# Mutating a nanobody against a helix-turn-helix regulator

The target was a helix-turn-helix transcriptional regulator from Actinomycetes.

Target sequence: MDRLAGTLLTSASTLFTRFKQTTGMSPAQYLKRARLGEARRRMVVLGETAARAATAVGYRSASHFSRDYREAYGRPPAEDAAGVREAFAAVG

Starting nanobody, numbered sequentially rather than by an antibody scheme: DVQLVESGGGLVQPGGSLRLSCAASESISEFQPMAWYRQGPGEQRELVAVIVSPDLPKYADSVKGRFTISRDNAKNMVYLLMSNLRPEDTAVYYCNRINSSPWGQGTQVTVSS

Co-folded model of the target and the binder:
Amino acid sequence: MDRLAGTLLTSASTLFTRFKQTTGMSPAQYLKRARLGEARRRMVVLGETAARAATAVGYRSASHFSRDYREAYGRPPAEDAAGVREAFAAVG
Amino acid sequence: DVQLVESGGGLVQPGGSLRLSCAASESISEFQPMAWYRQGPGEQRELVAVIVSPDLPKYADSVKGRFTISRDNAKNMVYLLMSNLRPEDTAVYYCNRINSSPWGQGTQVTVSS
Repeated sequence: MDRLAGTLLTSASTLFTRFKQTTGMSPAQYLKRARLGEARRRMVVLGETAARAATAVGYRSASHFSRDYREAYGRPPAEDAAGVREAFAAVG
Repeated sequence: DVQLVESGGGLVQPGGSLRLSCAASESISEFQPMAWYRQGPGEQRELVAVIVSPDLPKYADSVKGRFTISRDNAKNMVYLLMSNLRPEDTAVYYCNRINSSPWGQGTQVTVSS
């Protein structure tokens, strides 16, 4: 990557900066949000536990998943999923 | 604190369409579930649609396939696109955060030939 980026007259750092300017987040942040969004869907729609959903999207540590999830969604995974499922169940 | 103003209601013929709008007085968290409710004459207010994110809406069976809920967080707006309207859809429509008060004035939808 670094050699190719240099050959193409652009650096990996420049590509990351351009991505952030376009999307409002780094590629790593974007991937993290995608993983957390899929975990949320698994818990809400498929009824998976937080631990199973975390593993399914690539987290090795339940506590790391919980921290990232809370940062993104403002609530712990199980609590958030339960609240959303309760709202969905109210829809008749 | 947050005030919600519904609009876009009116009189339409069966089979017609309307788009309801819900304007919030201030920013609402993009993670806060937002909902449309309706209340027909002599009925209790019922939940019609909920949206958490663009890929996580849920609809009451009576409106599934005909109504679409959406939100525009940059504009503090929630929408309900209603298609193929039936007389049974006649009601005052309200938006709100799930299980929250107070309620706005709502917007009247009347479906009649």

All structures and binding effects described here were computed, not measured.

## Lysine 58 to methionine

Mutating the binder's lysine 58 to methionine left predicted binding about as it was. In CDR2, the lysine had rested against target Phe88 and Val91. Methionine kept Phe88 and traded Val91 for Val44 as the pose shifted, with gains and losses nearby that may have cancelled out. The starting design remained the current lead.

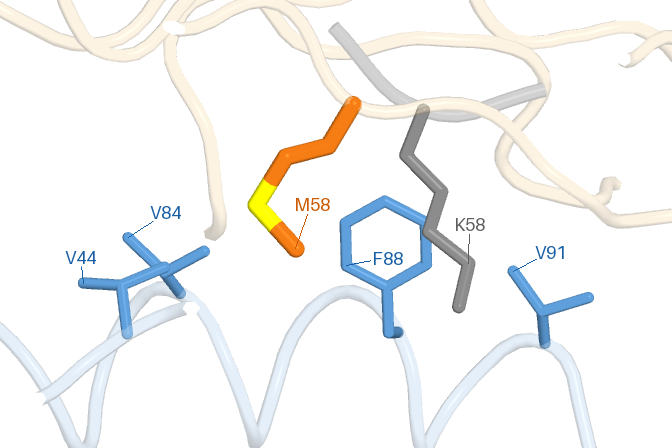
Lysine 58 to methionine, with the old side chain gray, the new one orange, and target Val44, Val84, Phe88 and Val91 blue. Dashes in these pictures mark polar contacts in a single prediction; the text goes by what most predictions agree on, which may be fewer bonds.

## Leucine 56 to glutamine

When leucine 56 was changed to glutamine, modelled binding went down. This CDR2 leucine had only grazed target Val45 and Phe88, and the variant could not be placed reliably. A polar amide probably suited those greasy neighbours poorly.

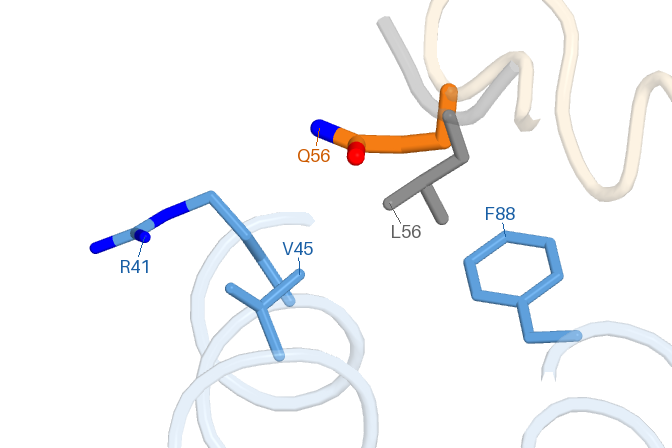
Leucine 56 to glutamine, overlaid on the earlier pose, with target Arg41, Val45 and Phe88.

## Phenylalanine 31 to leucine, leucine 56 to threonine, isoleucine 98 to phenylalanine

For the variant combining phenylalanine 31 to leucine, leucine 56 to threonine and isoleucine 98 to phenylalanine, expected binding was weaker than the current lead's. Besides Leu56's light contacts, the binder had set Phe31 against target Ala72 and Tyr73, and Ile98 against target Ala87. No dependable pose emerged, and no single mutation could be blamed.

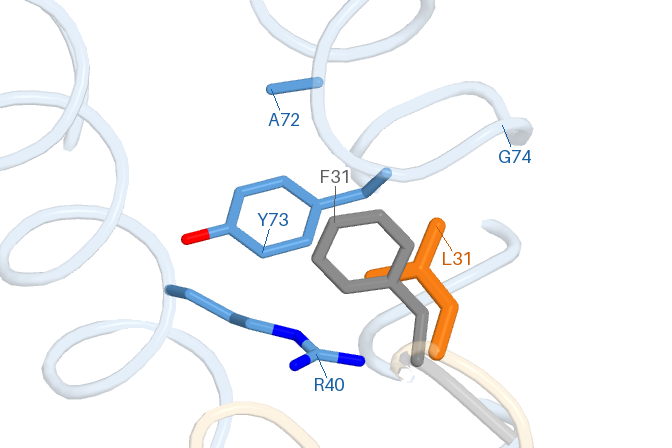
Phenylalanine 31 to leucine, overlaid on the earlier pose, with target Arg40, Ala72, Tyr73 and Gly74.

## Glutamate 30 to tryptophan, valine 52 to glutamate, lysine 58 to phenylalanine

The prediction for glutamate 30 to tryptophan, valine 52 to glutamate and lysine 58 to phenylalanine was that binding fell. These mutations removed a salt bridge to target Arg33, put a charge where valine had met target Arg40, Val84 and Phe88, and added a ring near target Phe88 and Val91. Buried charge or crowding could have hurt, but the new pose was too uncertain to tell.

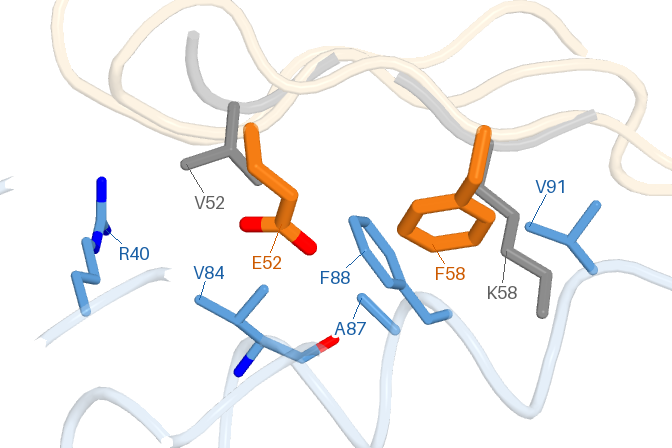
Lysine 58 to phenylalanine and valine 52 to glutamate, overlaid on the earlier pose, with target Arg40, Val84, Ala87, Phe88 and Val91.

## Phenylalanine 31 to tryptophan

Next came phenylalanine 31 to tryptophan, which left computed binding essentially unaffected. This CDR1 residue kept target Tyr73, exchanged Ala72 for Arg33 and gained a backbone hydrogen bond with Arg40. The larger ring fitted without evident benefit and was not kept.

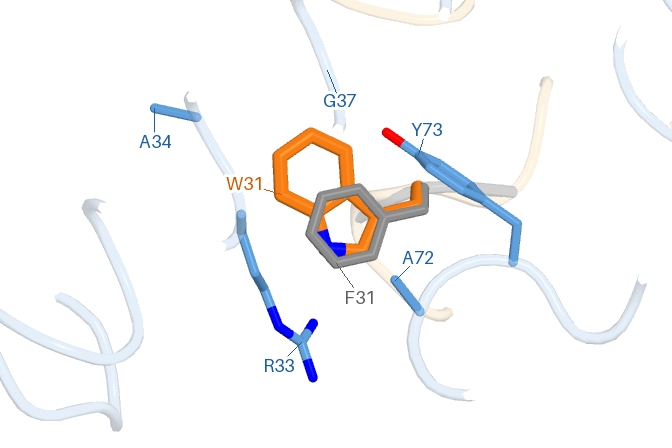
Phenylalanine 31 to tryptophan, the old binder overlaid on the new pose, with target Arg33, Ala34, Gly37, Ala72 and Tyr73.

## Proline 57 to isoleucine

Mutating proline 57 to isoleucine strengthened predicted binding, and this variant became the current lead. Proline had made no lasting contact, isoleucine merely brushed target Phe88, and binder Val50 lost target Val91. Those contacts did not explain the gain; a β-branched residue may have given CDR2 a more suitable backbone shape.

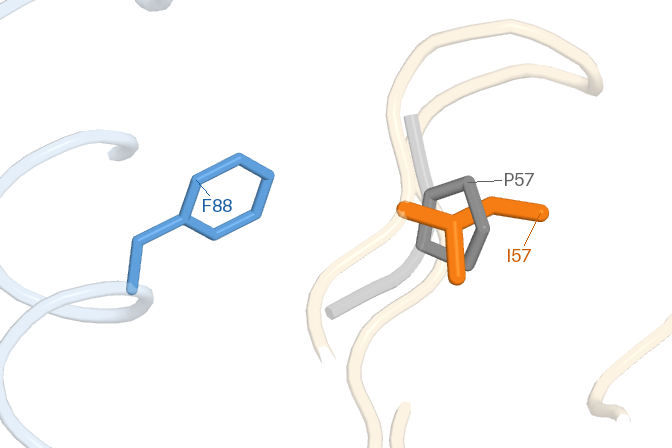
Proline 57 to isoleucine, with target Phe88.

## Isoleucine 57 to valine

When isoleucine 57 was changed to valine, modelled binding stayed flat. Both β-branched residues just skimmed target Phe88, suggesting that isoleucine's extra carbon mattered little. Isoleucine stayed.

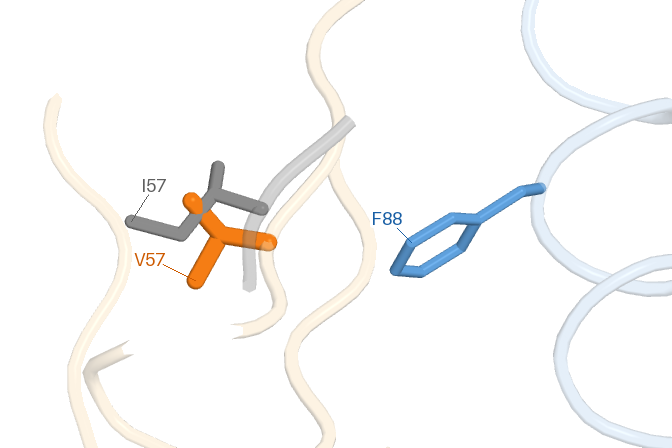
Isoleucine 57 to valine, with target Phe88.

## Leucine 56 to threonine

For the leucine 56 to threonine variant, expected binding was on par with the current lead's. Leucine by now lay against target Arg41, Val44 and Phe88, whereas threonine reached only Phe88. The wider contact seemed dispensable, though leucine was retained.

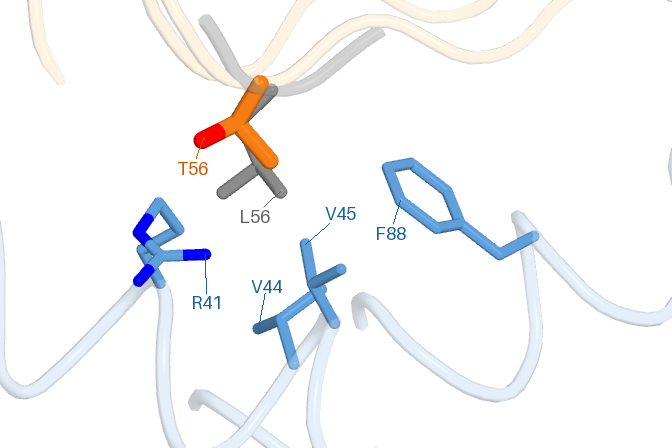
Leucine 56 to threonine, with target Arg41, Val44, Val45 and Phe88.

## Leucine 56 to asparagine

The prediction for leucine 56 to asparagine was a large drop in binding. Leucine's seat against target Arg41, Val44 and Phe88 gave way to an unreliable pose. Both amides had now fared badly here, while threonine, which offers a methyl group, was tolerated, so the site probably needed some nonpolar surface.

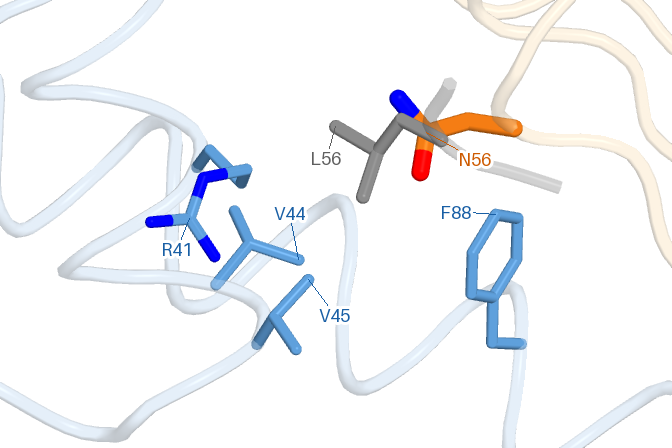
Leucine 56 to asparagine, with target Arg41, Val44, Val45 and Phe88.

## Valine 50 to tryptophan

Valine 50 to tryptophan followed, and computed binding was greatly diminished. Valine had sat directly against target Phe88, probably leaving too little room for an indole, although no trustworthy pose was available to confirm this.

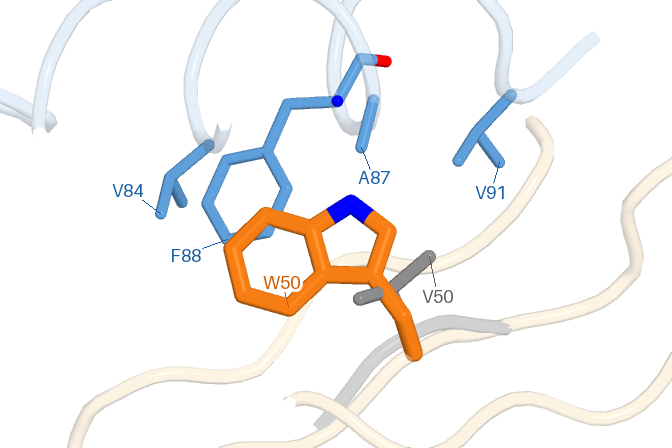
Valine 50 to tryptophan, overlaid on the earlier pose, with target Val84, Ala87, Phe88 and Val91.

## Glutamate 30 to alanine

Mutating glutamate 30 to alanine strengthened predicted binding, and the mutation was carried forward. The salt bridge to target Arg33 disappeared and alanine found no stable partner, but binder Val52 gained contact with target Val84. Exposed salt bridges often scarcely repay their desolvation, and losing this one may have let the binder settle better.

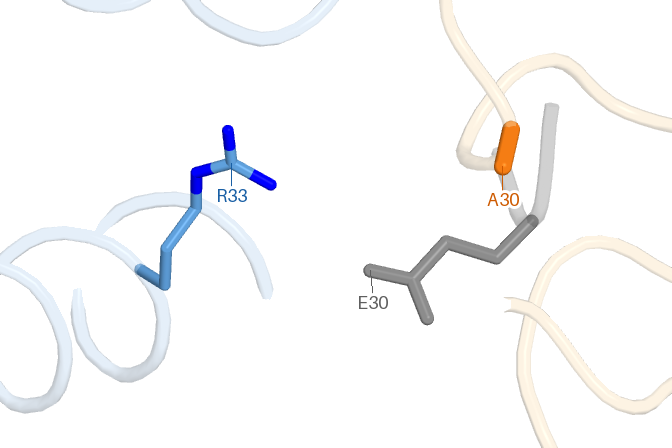
Glutamate 30 to alanine, with target Arg33.

## Serine 29 to phenylalanine, proline 33 to asparagine, lysine 58 to leucine

When serine 29 to phenylalanine, proline 33 to asparagine and lysine 58 to leucine were applied together, modelled binding fell sharply. The serine had lacked a steady partner, the proline had grazed target Arg40 and Val84, and the lysine had lain along target Phe88 and Val91. An amide beside Val84 was one possible cause, but the pose was uncertain and the effects inseparable.

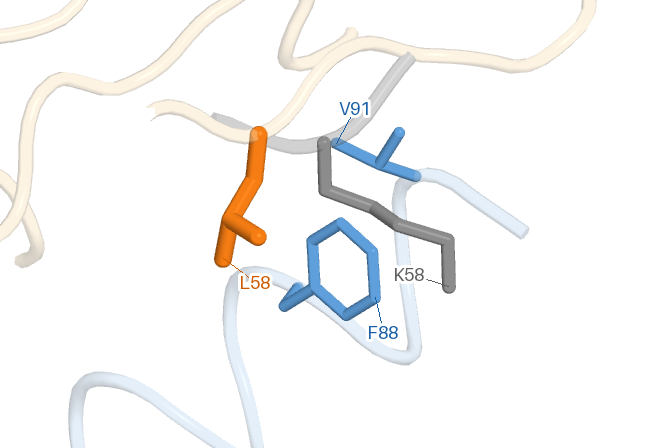
Lysine 58 to leucine, with target Phe88 and Val91.

## Phenylalanine 31 to isoleucine

For the phenylalanine 31 to isoleucine variant, expected binding roughly matched the current lead's, so phenylalanine stayed. Isoleucine preserved the contact with target Tyr73 and the backbone hydrogen bond that phenylalanine now made with Arg40, while swapping Arg33 for Ala72. An aromatic ring appeared unnecessary.

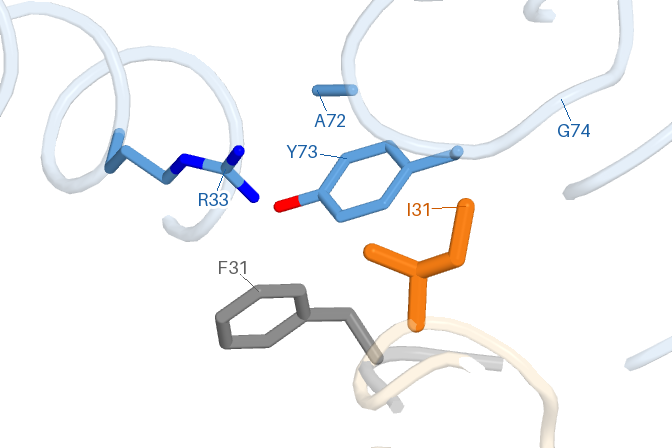
Phenylalanine 31 to isoleucine, with target Arg33, Ala72, Tyr73 and Gly74.

## Serine 29 to proline, valine 52 to threonine, tyrosine 59 to phenylalanine

The prediction for serine 29 to proline, valine 52 to threonine and tyrosine 59 to phenylalanine was weaker binding. Binder position 29 remained unengaged and 59 still skimmed target Val91, but Thr52 held only target Val84, losing Arg40 and Phe88. Binder Phe31 also lost target Arg33 and its hydrogen bond with Arg40, despite gains elsewhere. A hydroxyl in the hydrophobic patch was a plausible but unisolated cause.

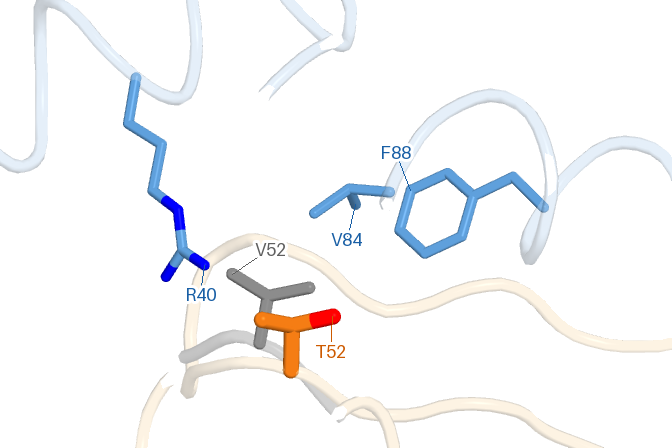
Valine 52 to threonine, with target Arg40, Val84 and Phe88.

## Phenylalanine 31 to glycine, proline 33 to isoleucine, valine 52 to alanine

Phenylalanine 31 to glycine, proline 33 to isoleucine and valine 52 to alanine were examined together. Computed binding was greatly enhanced, and all three entered the current lead.

Gly31 gave up phenylalanine's contacts with target Arg33, Tyr73 and Arg40 and formed a backbone hydrogen bond with Arg75. Ile33 pressed against target Val84, which proline had only grazed. Ala52 kept target Val84, released Phe88 and now met Arg40 through a backbone hydrogen bond.

Binder Ala30, Val50 and Leu56 picked up target Tyr73, Val91 and Arg40, respectively, while binder Leu47 lost target Ala87 and binder Ile98 lost target Val84. The two smaller residues may have let the loops approach more closely while isoleucine filled a gap, but the credit belonged to the combination.

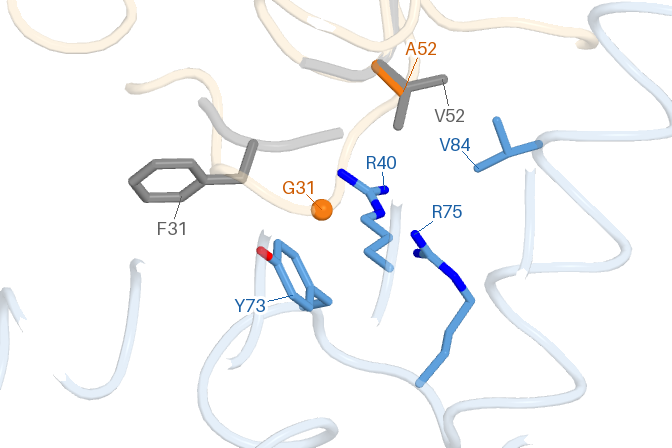
Phenylalanine 31 to glycine and valine 52 to alanine, the old binder overlaid on the new pose, with target Arg40, Tyr73, Arg75 and Val84.

## Isoleucine 57 to glycine

Mutating isoleucine 57 to glycine weakened predicted binding. Contacts did not explain it: both residues brushed target Phe88, and binder Gly31 and Ile33 even gained target Arg40 and Ala87, respectively. As with proline and valine, the result fitted a backbone preference for β-branching.

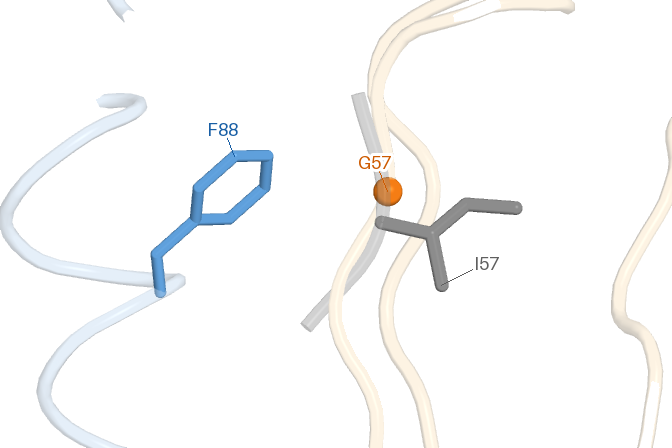
Isoleucine 57 to glycine, with target Phe88.

## Alanine 30 to methionine

When alanine 30 was changed to methionine, modelled binding held level, and alanine stayed. Methionine kept target Tyr73 and also reached Arg33, perhaps gaining only enough to pay for ordering its flexible chain.

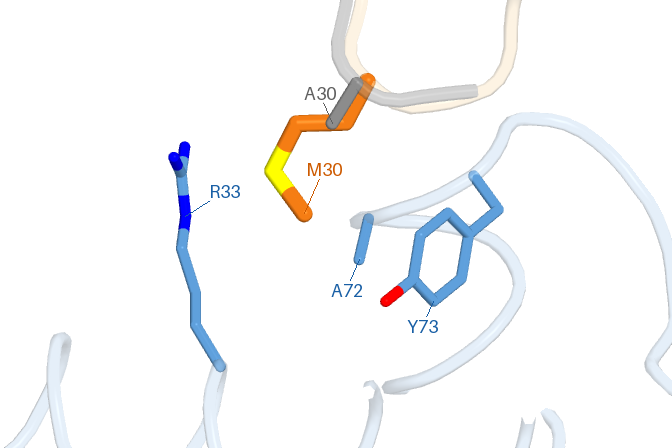
Alanine 30 to methionine, with target Arg33, Ala72 and Tyr73.

## Isoleucine 33 to alanine

For the isoleucine 33 to alanine variant, expected binding was weaker than the current lead's. Alanine fell short of target Val84, binder Ala30 lost target Tyr73, and binder Gly31 switched its hydrogen bond from target Arg75 to Arg40. This single mutation showed that isoleucine contributed, probably by both covering Val84 and positioning CDR1.

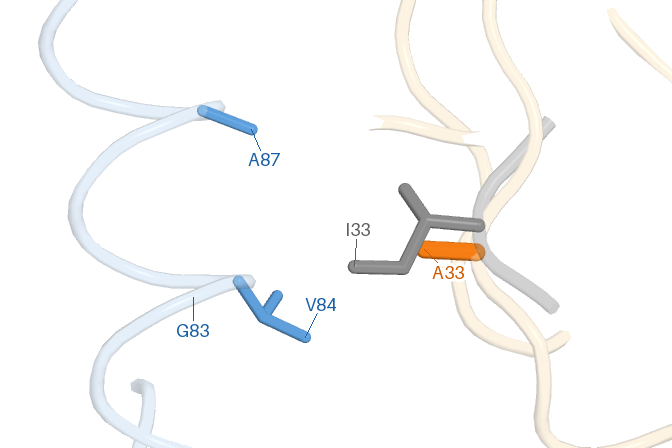
Isoleucine 33 to alanine, with target Gly83, Val84 and Ala87.

## The final design and the target's preferences

The best design carried glutamate 30 to alanine, phenylalanine 31 to glycine, proline 33 to isoleucine, valine 52 to alanine and proline 57 to isoleucine. Its predicted binding was far better than the starting nanobody's, with a confidently modelled interface.

Final sequence: DVQLVESGGGLVQPGGSLRLSCAASESISAGQIMAWYRQGPGEQRELVAVIASPDLIKYADSVKGRFTISRDNAKNMVYLLMSNLRPEDTAVYYCNRINSSPWGQGTQVTVSS

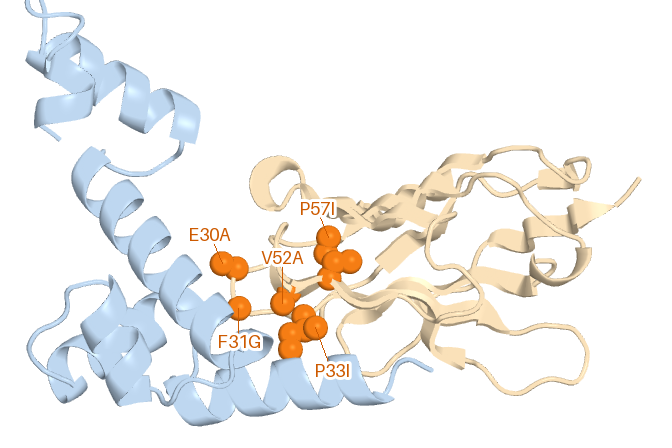
The final complex, with the target pale blue, the binder pale orange and the mutated side chains as orange spheres.

The predictions favored nonpolar cover for target Val84, Ala87, Phe88, Ala90 and Val91, supplied by binder Ile33, Leu47, Val50, Leu56, Ile98 and presumably the aliphatic part of Lys58. Backbone hydrogen bonds joined binder Gly31, Ala52 and Asp61 to target Arg75, Arg40 and Gly92, respectively.

On the binder, they favored small residues at 31 and 52 in combination with isoleucine at 33, alanine or methionine over glutamate at 30, and a β-branched residue at 57. They argued against amides at 56, tryptophan at 50, proline or glycine at 57, and trimming 33 to alanine.